A tyrosine on a helix was the most distinctive residue of the binding site, which also took in a neighbouring stretch of mostly hydrophobic strand and loop residues and several charged side chains. The target was an RNA recognition motif-containing protein from Chitinophaga, possibly a single domain of it, and the binder was a 114-residue nanobody. All structures and binding effects described here were computed, and none was measured.

Target sequence: MKIYVGNLHDKASEKELYNLFATFGMVLLIEIFTSGNGKSSGYGYVYMKDSNDGKSAITKLNNLNFMNQFLNIYEIE

Starting nanobody: DVQLQESGGGLVQAGGSLRLSCAASGSILSFYNMGWWRQAPGKEREFVARIHNNEDTDLADSVKGRFTISIDSAENTLALQMNRLKPEDTAVYYCFASLDRTYWGQGTQVTVSS

Co-folded model of the target and the binder:
Amino acid sequence: MKIYVGNLHDKASEKELYNLFATFGMVLLIEIFTSGNGKSSGYGYVYMKDSNDGKSAITKLNNLNFMNQFLNIYEIE
Amino acid sequence: DVQLQESGGGLVQAGGSLRLSCAASGSILSFYNMGWWRQAPGKEREFVARIHNNEDTDLADSVKGRFTISIDSAENTLALQMNRLKPEDTAVYYCFASLDRTYWGQGTQVTVSS
Repeated sequence: MKIYVGNLHDKASEKELYNLFATFGMVLLIEIFTSGNGKSSGYGYVYMKDSNDGKSAITKLNNLNFMNQFLNIYEIE
Repeated sequence: DVQLQESGGGLVQAGGSLRLSCAASGSILSFYNMGWWRQAPGKEREFVARIHNNEDTDLADSVKGRFTISIDSAENTLALQMNRLKPEDTAVYYCFASLDRTYWGQGTQVTVSS
């Protein structure tokens, strides 16, 4: 299951994001991307093995205050 | 800046075996998550295997029992042993390693003929 995570703080780390999602199930990969100016853009993708675990993570973590920014999280097919 | 280089790809007959290696700049033991994804022509990239914290392994259902992922600390490489290969395993195999970011190799071609 592929999950979009937006509105990440520009200092957010893949390891911290991994730890957030890992409480819901097995995380296969996380990628954080910059958008257009060479700094972290504040978005990424989380790949979870189990779709039900991924849906639970989206429900619980969407709009969570993470590093003073509210996460924007939804499923990507 | 982390650099990853895959090797060990090639052409093999169905039922055969290949061993892929991924060499990393710096210590391979420093990464918290490492593994392999693959992409066949016209298909999306798919998960193959990963090793987490240098000990916990997970494999895609399609390769369980046939593929094994391991770290060779003496050679500073990540390895993927691929046994009982099928034509469906034909793809470019990419290694990845995660630390501050996720880094990718350039890929190695594996072709399995019947």

Residues are numbered sequentially along each chain, not by an antibody scheme. Initially, binder Y32, R50 and H52 surrounded the target tyrosine, Y18. Binder W37, F47, F96 and W104 covered the target strand at L28 and L29, while binder T102 hydrogen-bonded to target E14 and I30. Each variant was made from, and compared with, the baseline, meaning the best design up to that point.

## Variant 1: S98E

S98E, in CDR3, gave a poorer predicted binder and was dropped. The serine had only grazed target E14 and L29. Glutamate gained a hydrogen bond to the target I30 backbone but brought a negative charge near E14, and binder T102 lost its packing on L29. Repulsion may have outweighed the new bond.

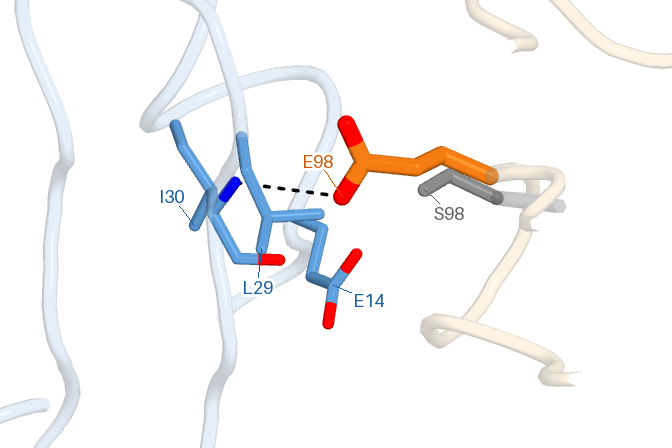
S98E beside target E14, L29 and I30, with the old side chain in gray, the new one in orange and target residues in blue. In every panel, a dashed line is a polar contact in that particular model; some don't hold up in repeat predictions, and the text doesn't count them.

## Variant 2: R50W and F96Y

With R50W in CDR2 and F96Y in CDR3, the modelled interface deteriorated. Tryptophan kept the arginine's packing on target M26 and added L28, but gave up the hydrogen bond to Y18. Tyrosine stayed against target L29 and bonded to the L28 backbone, while binder N33 lost its own bond there. Binder W104 also lost its bond to target E31, although binder L59 gained one to K49. Neither change could be blamed individually, and neither was kept.

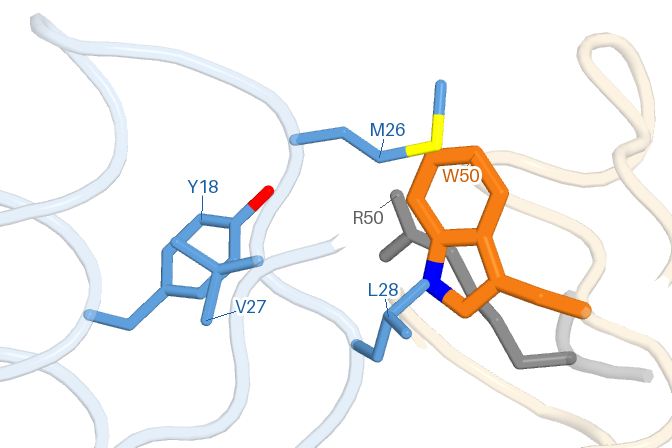
R50W with target Y18, M26, V27 and L28.

## Variant 3: S98R

The S98R variant was a far poorer predicted binder and was discarded. Arginine might have complemented target E14, but the complex could not be modelled reliably. Its long, charged side chain may not have fitted the space around the serine.

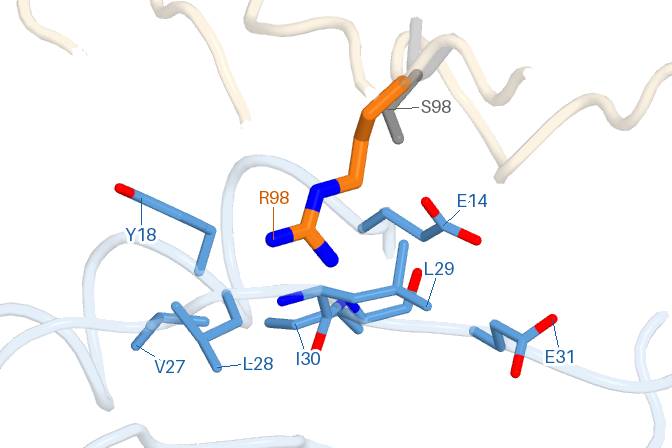
S98R laid onto the baseline pose, with target E14, Y18 and V27 through E31.

## Variant 4: S98D

S98D also caused a large deterioration of the modelled interface, with no dependable binding orientation. All three charged replacements had thus fared worse than serine, suggesting that this position near target E14 and L29 suited a small, neutral residue. The starting design remained the baseline.

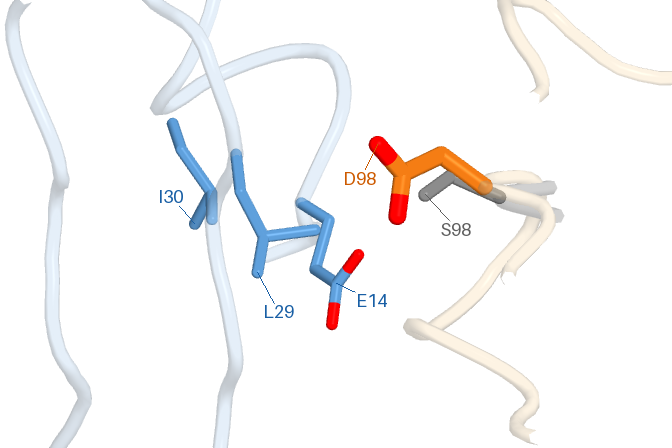
S98D superimposed on the baseline pose, near target E14, L29 and I30.

## Variant 5: Y32F and D56E

Combining Y32F in CDR1 with D56E in CDR2 produced a better predicted binder, which became the baseline. Without the hydroxyl, the ring still lay against target K15 and Y18 and now also met E14. The longer glutamate reached target M26, whereas aspartate had made no persistent contact. The added packing plausibly offset a lost hydrogen bond between binder H52 and target Y18, but the two contributions could not be separated.

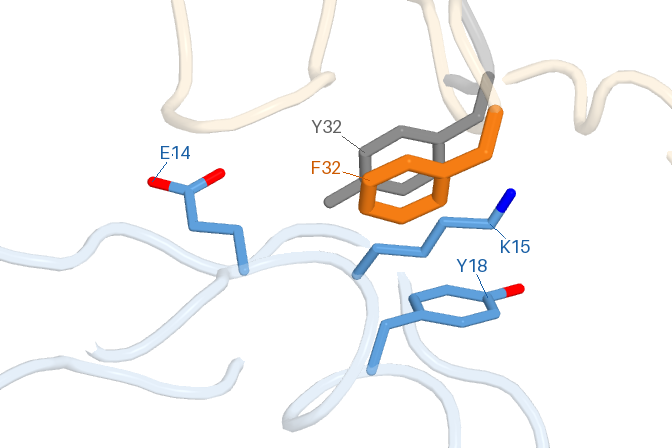
Y32F against target E14, K15 and Y18.

## Variant 6: N33M

The modelled interface improved with N33M, in CDR1, and the change was carried forward. Asparagine had hydrogen-bonded to the target L28 backbone, whereas methionine packed against Y18, L28 and L29. A flexible, nonpolar side chain probably suited this hydrophobic surface between helix and strand. Binder R50 moved its hydrogen bond from target Y18 to the V27 backbone, and binder W104 stopped packing on target E31.

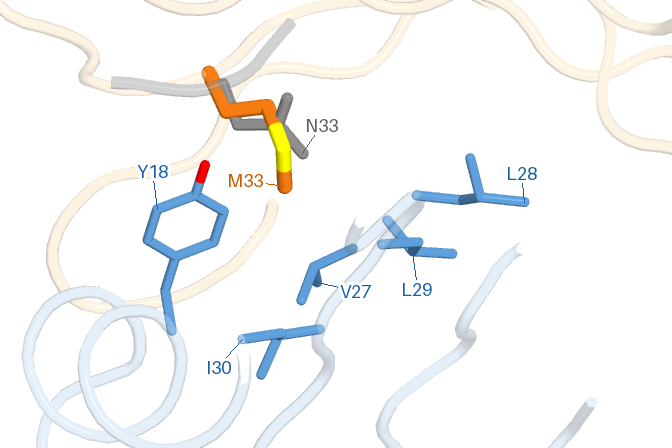
N33M among target Y18, V27, L28, L29 and I30.

## Variant 7: F32V

F32V made the nanobody a much poorer predicted binder, so phenylalanine stayed. Valine touched target K15 and Y18 but no longer reached E14, and a new hydrogen bond from binder S98 to E14 did not compensate. This single change suggested that hydrophobicity was insufficient without the breadth of a ring.

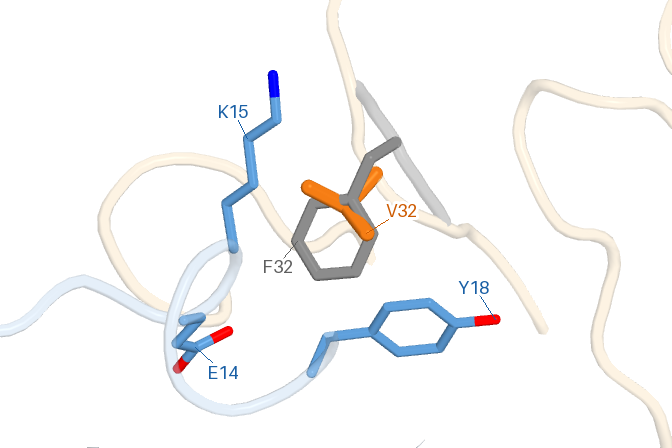
F32V facing target E14, K15 and Y18.

## Variant 8: L59Y and T102D

L59Y in CDR2 and T102D in CDR3 together gave a far poorer predicted binder and were rejected. No reliable pose emerged. In the baseline, the L59 backbone had bonded to target K49, and T102 had made two hydrogen bonds to target E14 and one to the I30 backbone. Aspartate lacks threonine's hydroxyl donor and could repel E14, a plausible cause, although L59Y was not tested separately.

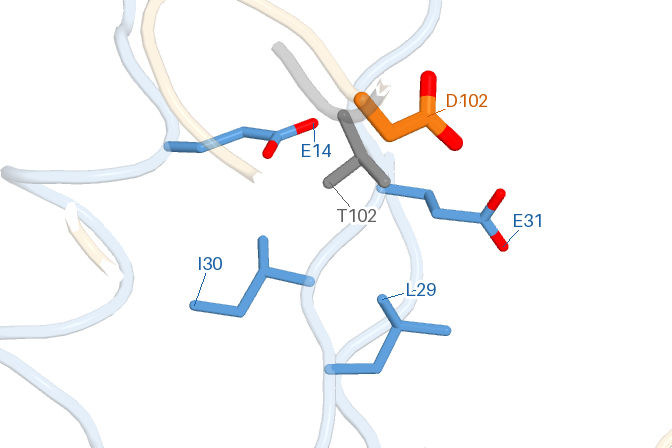
T102D placed on the baseline pose, with target E14, L29, I30 and E31.

## Variant 9: N54G and D58L

Two CDR2 changes, N54G and D58L, improved the modelled interface and entered the baseline. Position 54 had no lasting target contact before or after. Leucine at 58 gave up the salt bridge that aspartate had by then formed with target K49, but kept its packing on M26 and K49 and added L28. Binder M33, R50 and L59 lost contacts with target L28, M26 and K49, respectively. Better hydrophobic coverage may explain the gain, though glycine could have helped through loop shape.

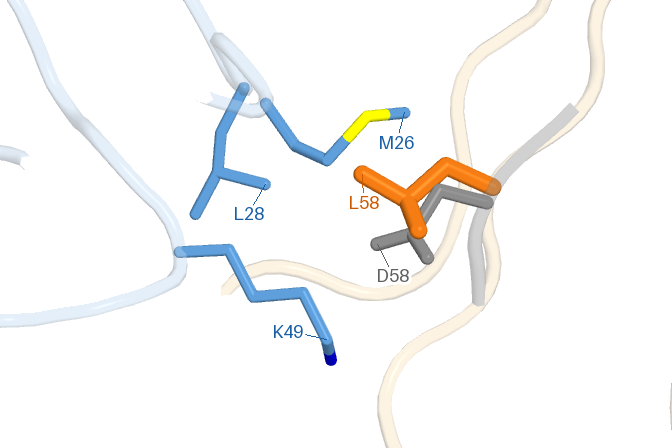
D58L alongside target M26, L28 and K49.

## Variant 10: D100N

Predicted binding was essentially unchanged by D100N, in CDR3, and the baseline stood. Aspartate had only brushed target S13 and E14. Asparagine removed a negative charge, packed on S13 and formed a backbone-to-backbone hydrogen bond with E14. These added contacts did not explain the flat result.

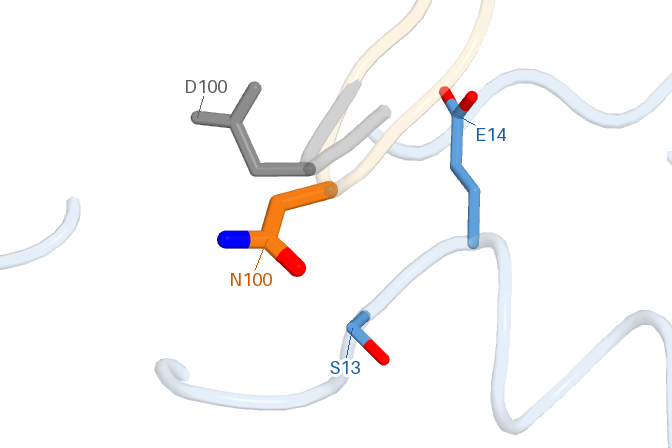
D100N next to target S13 and E14.

## Variant 11: F32A and R50F

The modelled interface deteriorated sharply with F32A and R50F, and both were discarded. The complex was too uncertain to assign new contacts. Alanine removed the ring that had covered target E14, K15 and Y18, while phenylalanine could not supply the arginine side chain's hydrogen bonding near target V27. Either loss could have contributed.

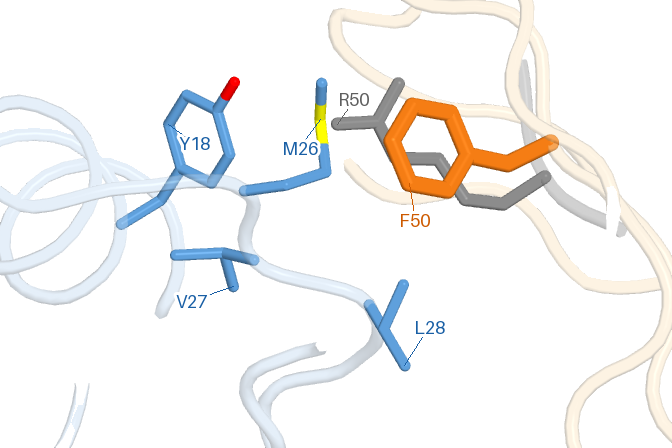
R50F near target Y18, M26, V27 and L28.

## Variant 12: L99Y

L99Y, in CDR3, yielded about as good a predicted binder as the baseline and was not adopted. Both leucine and tyrosine made only glancing contact with target E14 and K15, so the larger ring apparently found no additional surface to cover.

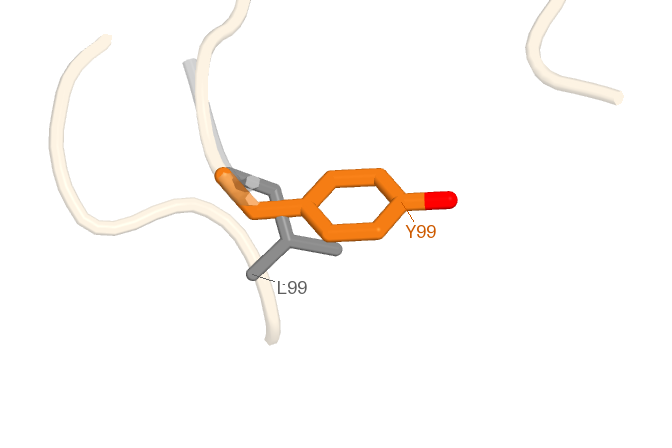
L99Y, with no target residue close enough to be drawn.

## Variant 13: F32E and R50W

Pairing F32E with R50W resulted in a much poorer predicted binder, and the baseline was retained. Glutamate kept only target K15 of the ring's three partners. Tryptophan preserved the bond to the target V27 backbone and packed on M26 and L28. Binder M33, H52 and L58 lost interactions with target L29, Y18 and L28, respectively, while binder S98 gained a bond to E14. The missing ring was a likely contributor, as with F32V, but its effect was not isolated.

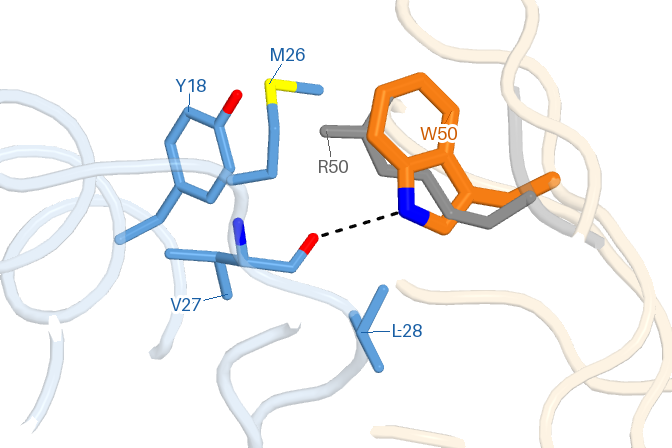
R50W beside target Y18, M26, V27 and L28.

## Variant 14: F32W

With F32W, the modelled interface held roughly level, so phenylalanine was kept. Tryptophan covered the same target residues, E14, K15 and Y18, although binder M33 lost contact with target L29. A larger aromatic side chain therefore seemed acceptable without offering an advantage.

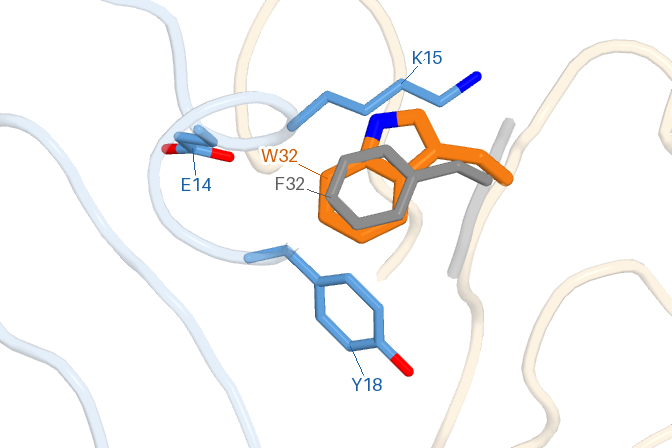
F32W against target E14, K15 and Y18.

## Variant 15: F32I and R50F

A far poorer predicted binder resulted from F32I with R50F, and neither was retained. Isoleucine reached only target K15. Phenylalanine at 50 packed on target M26 and L28 but lost the V27 backbone bond. Binder M33 shifted from target L29 to L28, binder L58 lost L28, and binder D61 lost a salt bridge with target K49. The result again fitted a need for a ring at 32, with the share of R50F unresolved.

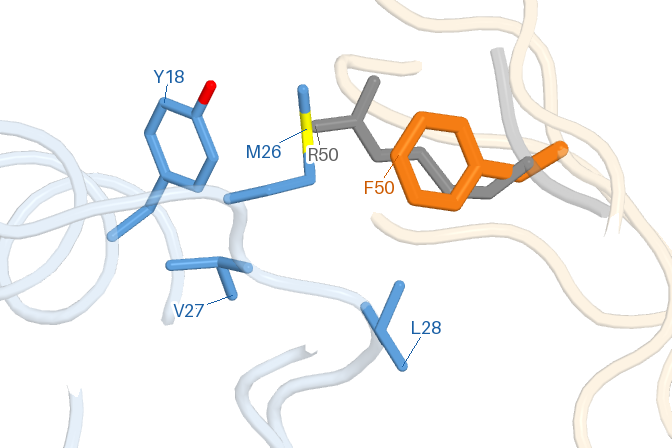
R50F shown with target Y18, M26, V27 and L28.

## Variant 16: L58R

The modelled interface deteriorated with L58R, and leucine stayed. Leucine had packed on target M26, L28 and K49, whereas arginine retained only M26. Lost nonpolar contact and a positive charge near K49 were plausible causes.

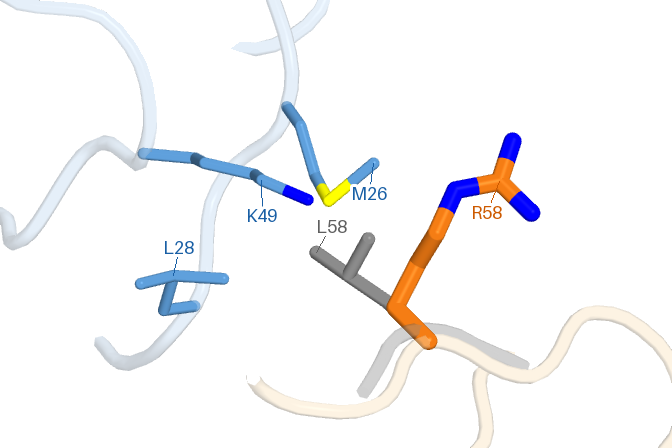
L58R near target M26, L28 and K49.

## Final design and target preferences

The best design was variant 9, which carried Y32F, N33M, N54G, D56E and D58L. It was a far better predicted binder than the starting nanobody, and its interface was modelled with confidence.

Final sequence: DVQLQESGGGLVQAGGSLRLSCAASGSILSFFMMGWWRQAPGKEREFVARIHNGEETLLADSVKGRFTISIDSAENTLALQMNRLKPEDTAVYYCFASLDRTYWGQGTQVTVSS

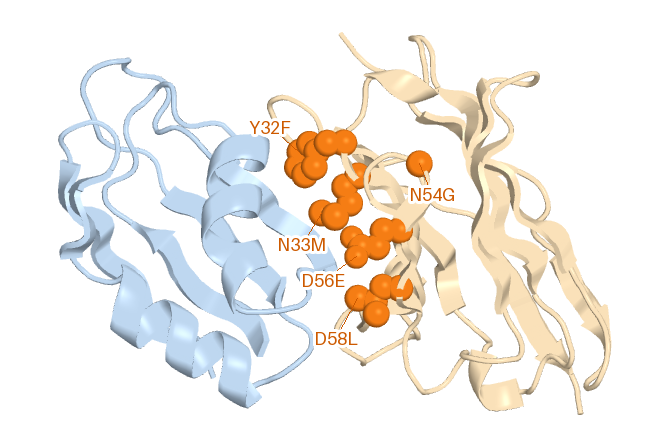
The final complex, with the target in pale blue, the binder in pale orange and side chains differing from the start as orange spheres.

The predictions favored nonpolar coverage of target Y18, M26, L28 and L29. This meant an aromatic ring at binder position 32, either phenylalanine or tryptophan, methionine at 33, and leucine at 58. Only N33M improved the modelled interface as a lone change. Binder W37, F47, F96 and W104 completed the packing on the target strand.

Polar contacts surrounded this core. Binder T102 bonded to target E14 and I30, R50 to the V27 backbone, H52 to Y18 and W104 to E31, while binder R45 and D61 formed salt bridges with target E31 and K49. Their individual importance was not established, and the changes tried at 99 and 100 made little difference.

The predictions disfavored charged residues at binder position 98, non-aromatic residues at 32 and arginine at 58. Aromatic residues at 50 and aspartate at 102 also appeared only in poorer predicted binders, though always alongside another change.